# Substitutions in a nanobody against a DUF427 domain-containing protein

The starting design is a 118-residue nanobody (VHH) with no well-defined position on its target, a DUF427 domain-containing protein from Pezizomycotina. All structures and outcomes described here are computed predictions, plausible but unverified by measurement.

Target sequence: MGKPVVPRTGHATARINGTVVAEATAWRETEGNVYFPPESVKKEYFRGTEQSTYCPWKGDASYYSIDVDGAKYENAAWYYKEPLEGAVDLRDHVAFYKNKVEITVE

Starting design: QVQLQESGGGLVQAGGSLRLSCTTSGFTSSDYVVSWFRQAPGEEREFVGRIVILNGSTRYADSVKGRFTISRDNAKNTFYLQMNSLKTEDTAVYYCAANRFHDPENYWGQGTQVTVSS

In silico complex, binder last:
Amino acid sequence: MGKPVVPRTGHATARINGTVVAEATAWRETEGNVYFPPESVKKEYFRGTEQSTYCPWKGDASYYSIDVDGAKYENAAWYYKEPLEGAVDLRDHVAFYKNKVEITVE
Amino acid sequence: QVQLQESGGGLVQAGGSLRLSCTTSGFTSSDYVVSWFRQAPGEEREFVGRIVILNGSTRYADSVKGRFTISRDNAKNTFYLQMNSLKTEDTAVYYCAANRFHDPENYWGQGTQVTVSS
């Protein structure tokens, strides 16, 4: 059920409408998603919400909406506050829906 | 294709009980989670509770713990939200939703209104 959480290094960015909302030189990847460290997220754009999903190996996902230049992107990002033991390396890392947020990895 | 439809909403007096239904179709496996959310006017949608289909485990928001119960009718692909000891602050549109274990995207129902009068 669990999947590997792989450490990565390089240059990763998350952009909405050309605005960088997260940028990191080290991150985690699992299940085809880039998980940005919490310190790499430009928190001024993010607003926590009460949206939630559940994965039995990662835990409860919490959500952010993202506000950029007056445009609202509801629940466009997720993170795990209290990941289960197989996903502890994802704690507080932020992933984005790729149909709403442009992810670039080098 | 996953589809969900809520029913059973209505008007109820504080202290009363109501049972909501979520009729589901299109689950291709047992690796789904069914969740209930609610949204009051002018507020964000908030989590109420969930059930993991594979093993039946449940979890509830603190605000409803001990008063609300999620269950499943295996024969009918229907999930229930039993709401007891209702309070006026439970007034909201209630939604059921589903996600697969590894997929953070929810599939949503259209919602059903619950109004708790004092």

Numbering is sequential along each chain and follows no antibody scheme. Residues belong to the binder unless assigned to the target.

## N99→Y + F101→M

This CDR3 pair is predicted to weaken binding and is discarded. Neither design docks reliably, so contacts cannot explain the difference.

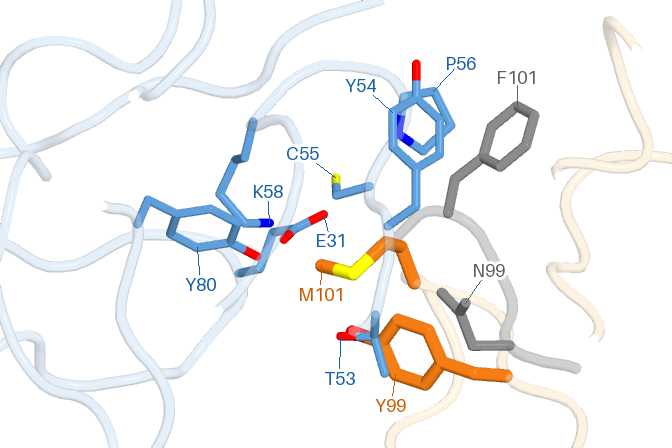
N99→Y + F101→M near target T53, Y54 and P56, with old side chains gray, new ones orange and target residues blue. Dashes in these pictures mark polar contacts in a single prediction; the text follows the consensus of the predictions, so the two can differ.

## R50→M + F101→L

Predicted affinity after these CDR2 and CDR3 substitutions turns out lower, and the starting design stands. Replacing a charge and an aromatic ring with aliphatic groups leaves the placement unresolved.

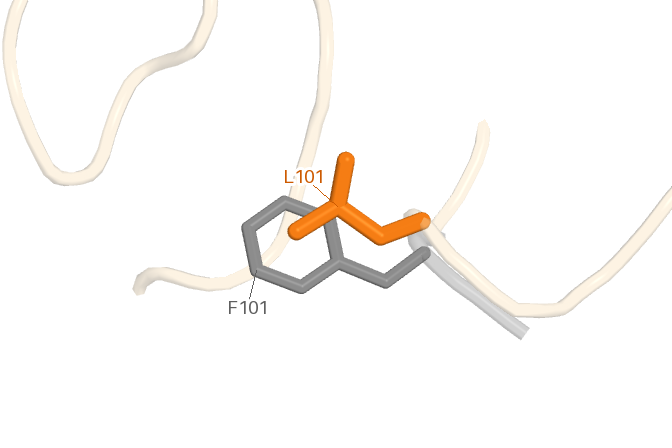
F101→L, with the old binder laid onto the new pose and no target residue close enough to draw.

## F101→W

Against the target, this mutant is predicted to outperform the starting design, and it is carried forward. A defined pose appears, with W101 of CDR3 resting against target M1, C55 and P56 and its backbone hydrogen-bonding to target K58. The broad indole probably covers this patch better than smaller side chains do.

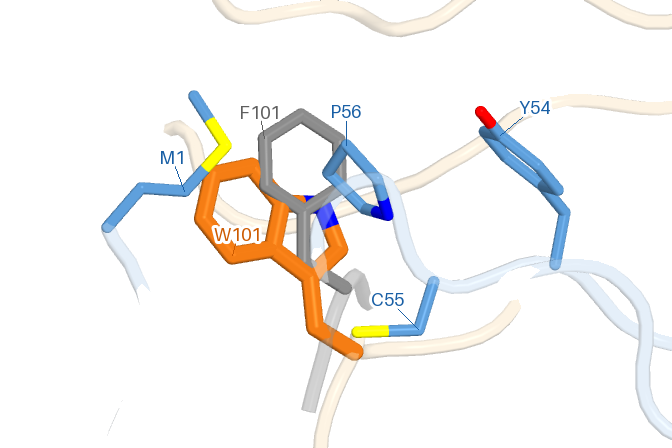
F101→W with target M1, Y54, C55 and P56.

## H102→N

Computed affinity is reduced, so H102 stays. Either side chain lies against target E31. New hydrogen bonds join the P104 backbone to target Y97 and N106 to target Q51, but W101 loses its bond to target K58, which may outweigh them.

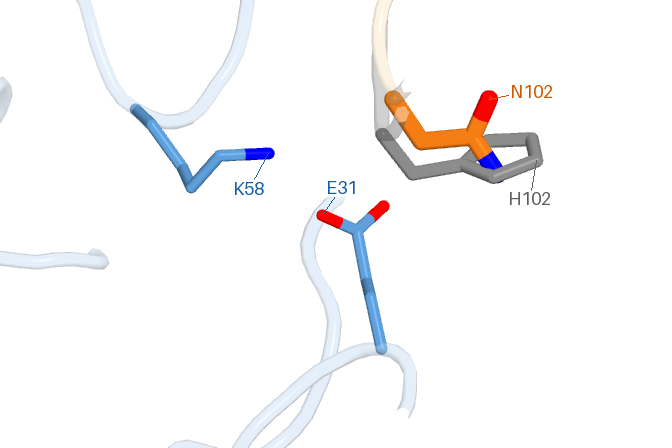
H102→N with target E31 and K58.

## V33→I + N99→R

This pair is strongly unfavorable for predicted binding and is dropped. Beforehand, V33 of CDR1 contacts target Y54, while N99 meets target T53 and hydrogen-bonds to the target Y54 backbone. The mutant has no reliable pose, perhaps because one or both larger side chains crowd this site.

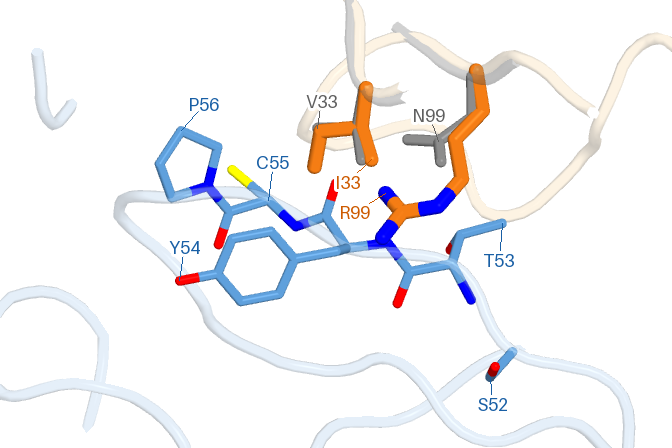
V33→I + N99→R laid onto the earlier design's pose, with target S52 through P56.

## L54→I

Modelled with the target, this mutant seems no different as a binder, and L54 stays. Both isomers only graze target M1 from CDR2. Added hydrogen bonds from H102 to target E31 and from the P104 backbone to target Y97 bring no evident benefit.

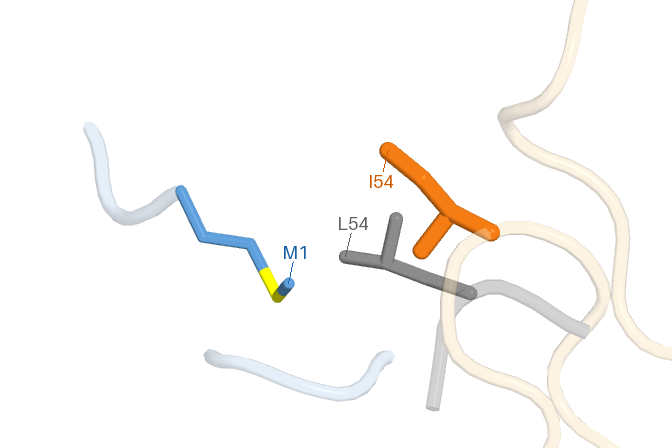
L54→I with target M1.

## H102→N + D103→S

Together these substitutions strengthen predicted binding, and both are kept. N102 remains against target E31 and gains a bond from its backbone to target N33. Whereas D103 has no steady partner, S103 brushes target W78 and Y97. The backbone hydrogen bond to target Y97 passes from E105 to P104.

Since H102→N alone is unfavorable, D103→S makes the difference here, possibly by removing a charge that is costly to desolvate beside aromatic rings.

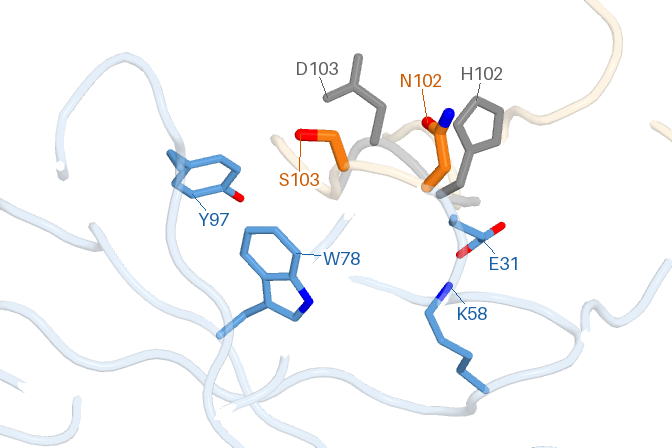
H102→N + D103→S with target E31, K58, W78 and Y97.

## N55→D + E105→Y

Modelled affinity turns out lower, and neither substitution is kept. Position 55 in CDR2 still skims target M1, and position 105 in CDR3 still leans on target Y97, so the contacts leave the loss unexplained.

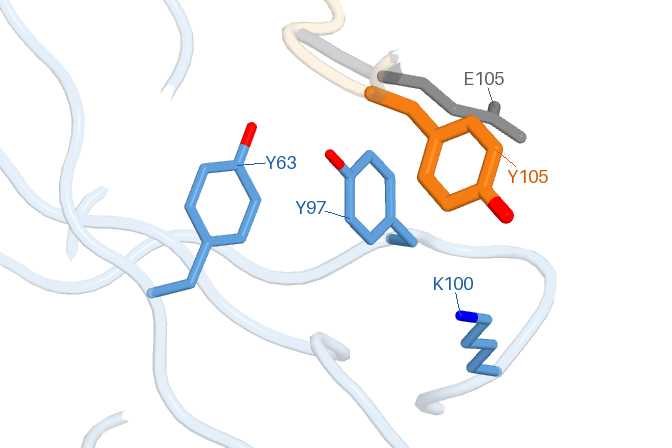
E105→Y with target Y63, Y97 and K100.

## N102→H + E105→Y

This mutant is predicted to perform far worse than the best design so far and is discarded. H102 stays against target E31 and hydrogen-bonds to it, but lacks the backbone bond to target N33. Y105 keeps the contact with target Y97 and adds a backbone bond to it. These exchanges hardly account for so large a decline.

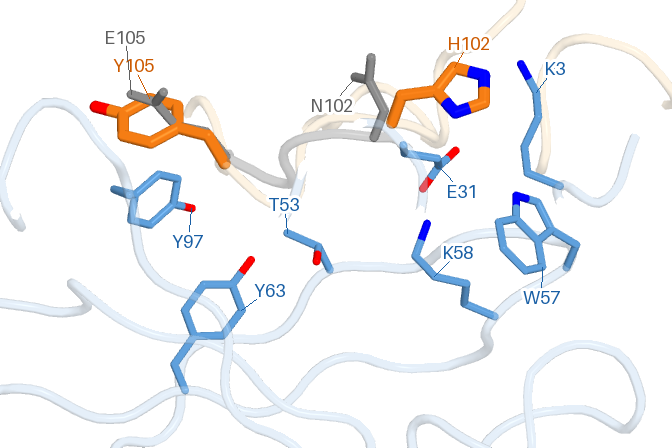
N102→H + E105→Y with target residues including E31, K58, Y63 and Y97.

## R50→S + V52→T

Expected affinity is sharply reduced, so this CDR2 pair is dropped. R50 lies against target Y54 and forms a salt bridge with target D60, whereas serine loses the bridge and scarcely reaches the ring. Position 52 keeps target P56 but gives up target Y54. New contacts of R59 with target Y54 and N106 with target T53 apparently cannot compensate.

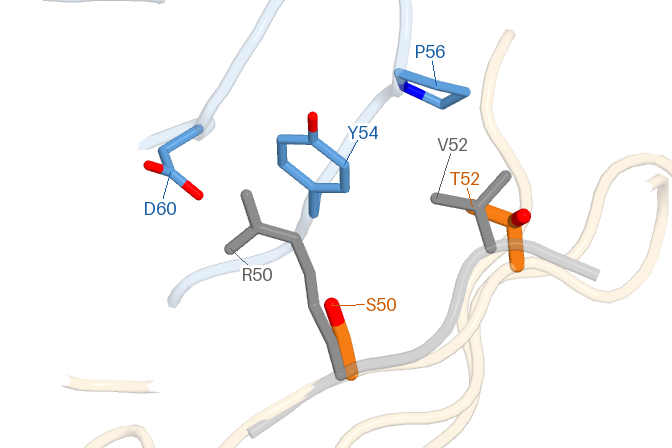
R50→S + V52→T with target Y54, P56 and D60.

## V33→T + L54→I

This pair is favorable for predicted binding, and both substitutions are carried forward. Threonine preserves valine's branched shape and its packing against target Y54, while adding a hydrogen bond to that residue's backbone. I54, like leucine, only grazes target M1. Because L54→I alone is neutral in an earlier design, T33 probably supplies the gain.

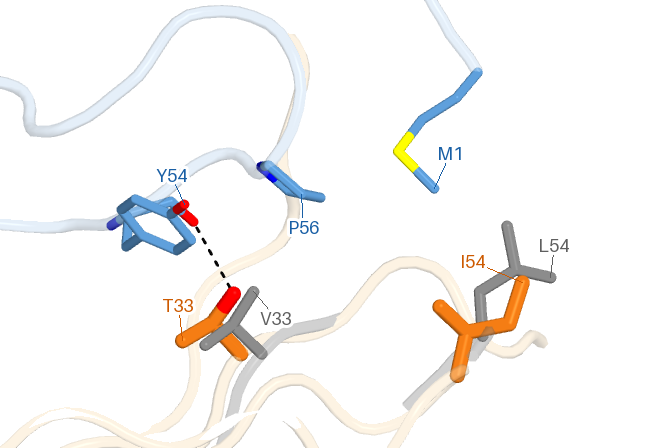
V33→T + L54→I with target M1, Y54 and P56.

## N99→S + S103→T

In the modelled complex, this mutant seems to bind about as well as the best design so far, which stands. S99 still meets target T53 but loses the bond to the target Y54 backbone. T103 keeps the hydrogen bond that S103 now makes to target N33 and sits more firmly against target W78 and Y97. Loss and gain may cancel.

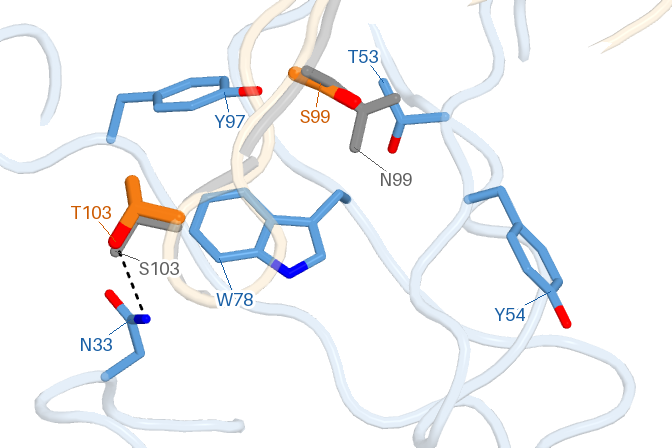
N99→S + S103→T with target N33, T53, Y54, W78 and Y97.

## V52→P

Proline greatly weakens predicted binding and is not kept. It retains valine's contact with target Y54 but loses target P56, and the binder shifts. T33 and R50 leave target Y54, T33 replaces N99 against target T53, and framework E44 approaches target K72 and E74. Proline's constrained backbone may distort CDR2.

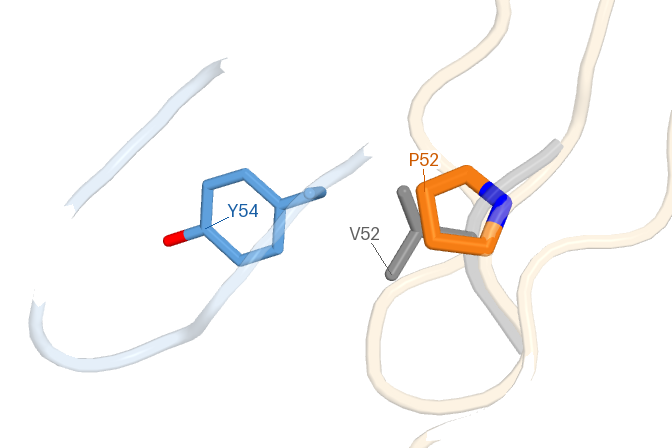
V52→P with target Y54, the old binder laid onto the new pose.

## P104→L + N106→Y

Computed affinity turns out much lower, and the pair is dropped. P104 nestles against target T53 and W78, its backbone bonded to target Y97. In a shifted pose, L104 instead touches target Q51, Y63, N75 and Y97 without that bond, while Y106, like N106, makes only glancing contacts. T33 loses target Y54, and N99 loses target T53. Proline may brace CDR3, although neither substitution is tested alone.

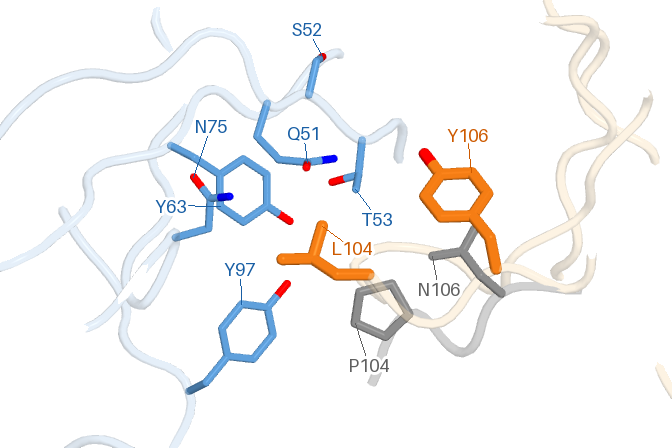
P104→L + N106→Y with target Q51, T53, Y63 and Y97, the old binder laid onto the new pose.

## T33→V + N102→H

This double reversion is predicted to perform worse than the best design so far and is discarded. Valine still touches target Y54 but cannot bond to its backbone, a plausible source of the loss. H102 keeps target E31 and gains a backbone bond to target N33, which N102 now lacks. E44 also nears the like-charged target E50.

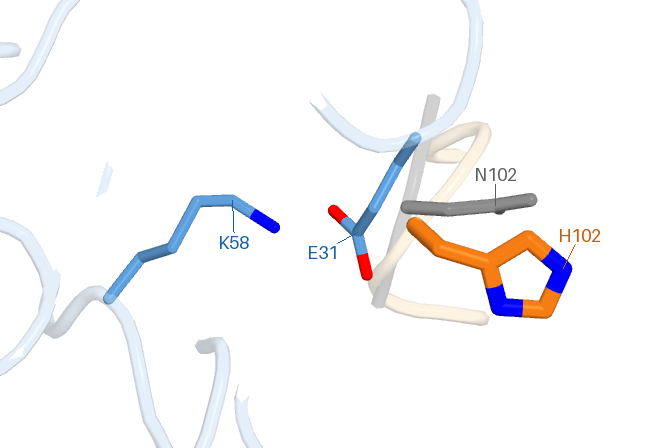
N102→H with target E31 and K58.

## N102→H + S103→D

Predicted affinity is greatly reduced, so N102 and S103 stay. H102 leaves target E31 for faint contacts with target N33, K58 and W78. D103 loses serine's hydrogen bond to target N33 and merely skims target Y97, again suggesting that aspartate suits this site poorly.

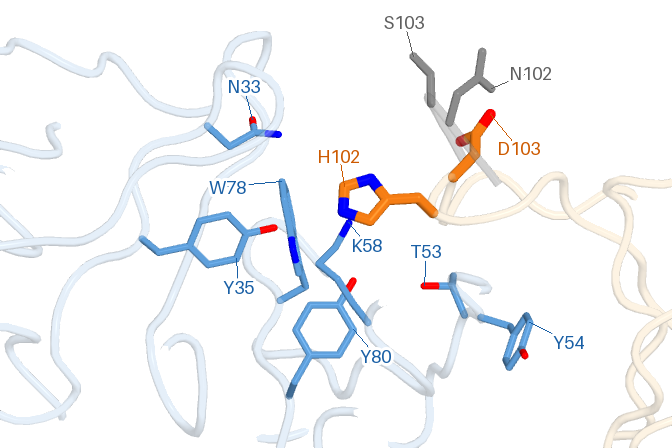
N102→H + S103→D with target N33, K58 and W78, the old binder laid onto the new pose.

## T33→S

This substitution is strongly unfavorable for modelled binding, and T33 stays. Threonine both contacts target Y54 and bonds to its backbone, whereas the serine mutant has no dependable pose. Serine retains a hydroxyl, so the missing methyl group probably supplies packing and helps orient the bond.

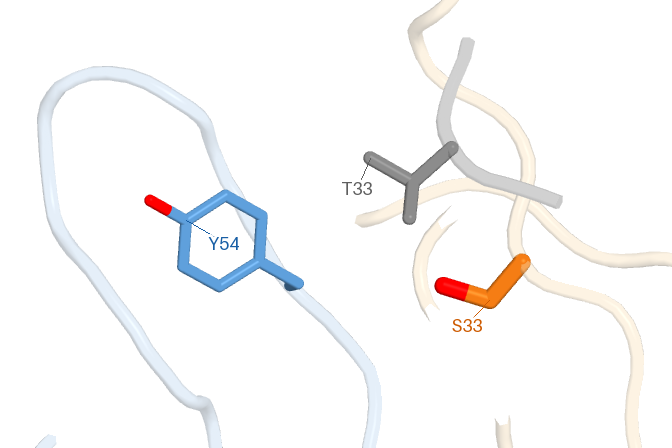
T33→S with target Y54.

## The resulting design and what the target favors

The best design overall carries V33→T + L54→I + F101→W + H102→N + D103→S. It is predicted to bind far better than the starting design, with moderate confidence in its interface.

Final sequence: QVQLQESGGGLVQAGGSLRLSCTTSGFTSSDYTVSWFRQAPGEEREFVGRIVIINGSTRYADSVKGRFTISRDNAKNTFYLQMNSLKTEDTAVYYCAANRWNSPENYWGQGTQVTVSS

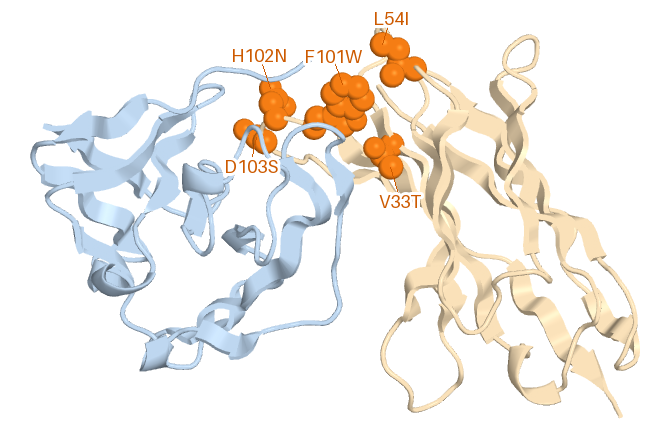
The whole final complex, with the target pale blue, the binder pale orange and side chains that differ from the start as orange spheres.

The predictions favor a binder that surrounds target T53 through P56. Position 33 is best served by threonine, combining branched packing with a hydrogen bond to the target Y54 backbone, which the compact, polar N99 also reaches. The long R50 and nonpolar V52 cover the same tyrosine, and a large aromatic, W101, covers target C55 and P56.

Further along CDR3, the predictions favor small, neutral polar residues as a pair, N102 against target E31 and S103 bonded to target N33. The rigid P104 follows, beside target T53, W78 and Y97. Peripheral position 54 accepts leucine or isoleucine.

They disfavor serine at 33, proline at 52 and aspartate at 103 beside N102. On the less certain evidence of paired substitutions, they also argue against enlarging 33 and 99, placing small polar residues at 50 and 52, introducing tyrosine at 105, and adding bulk at 104 and 106.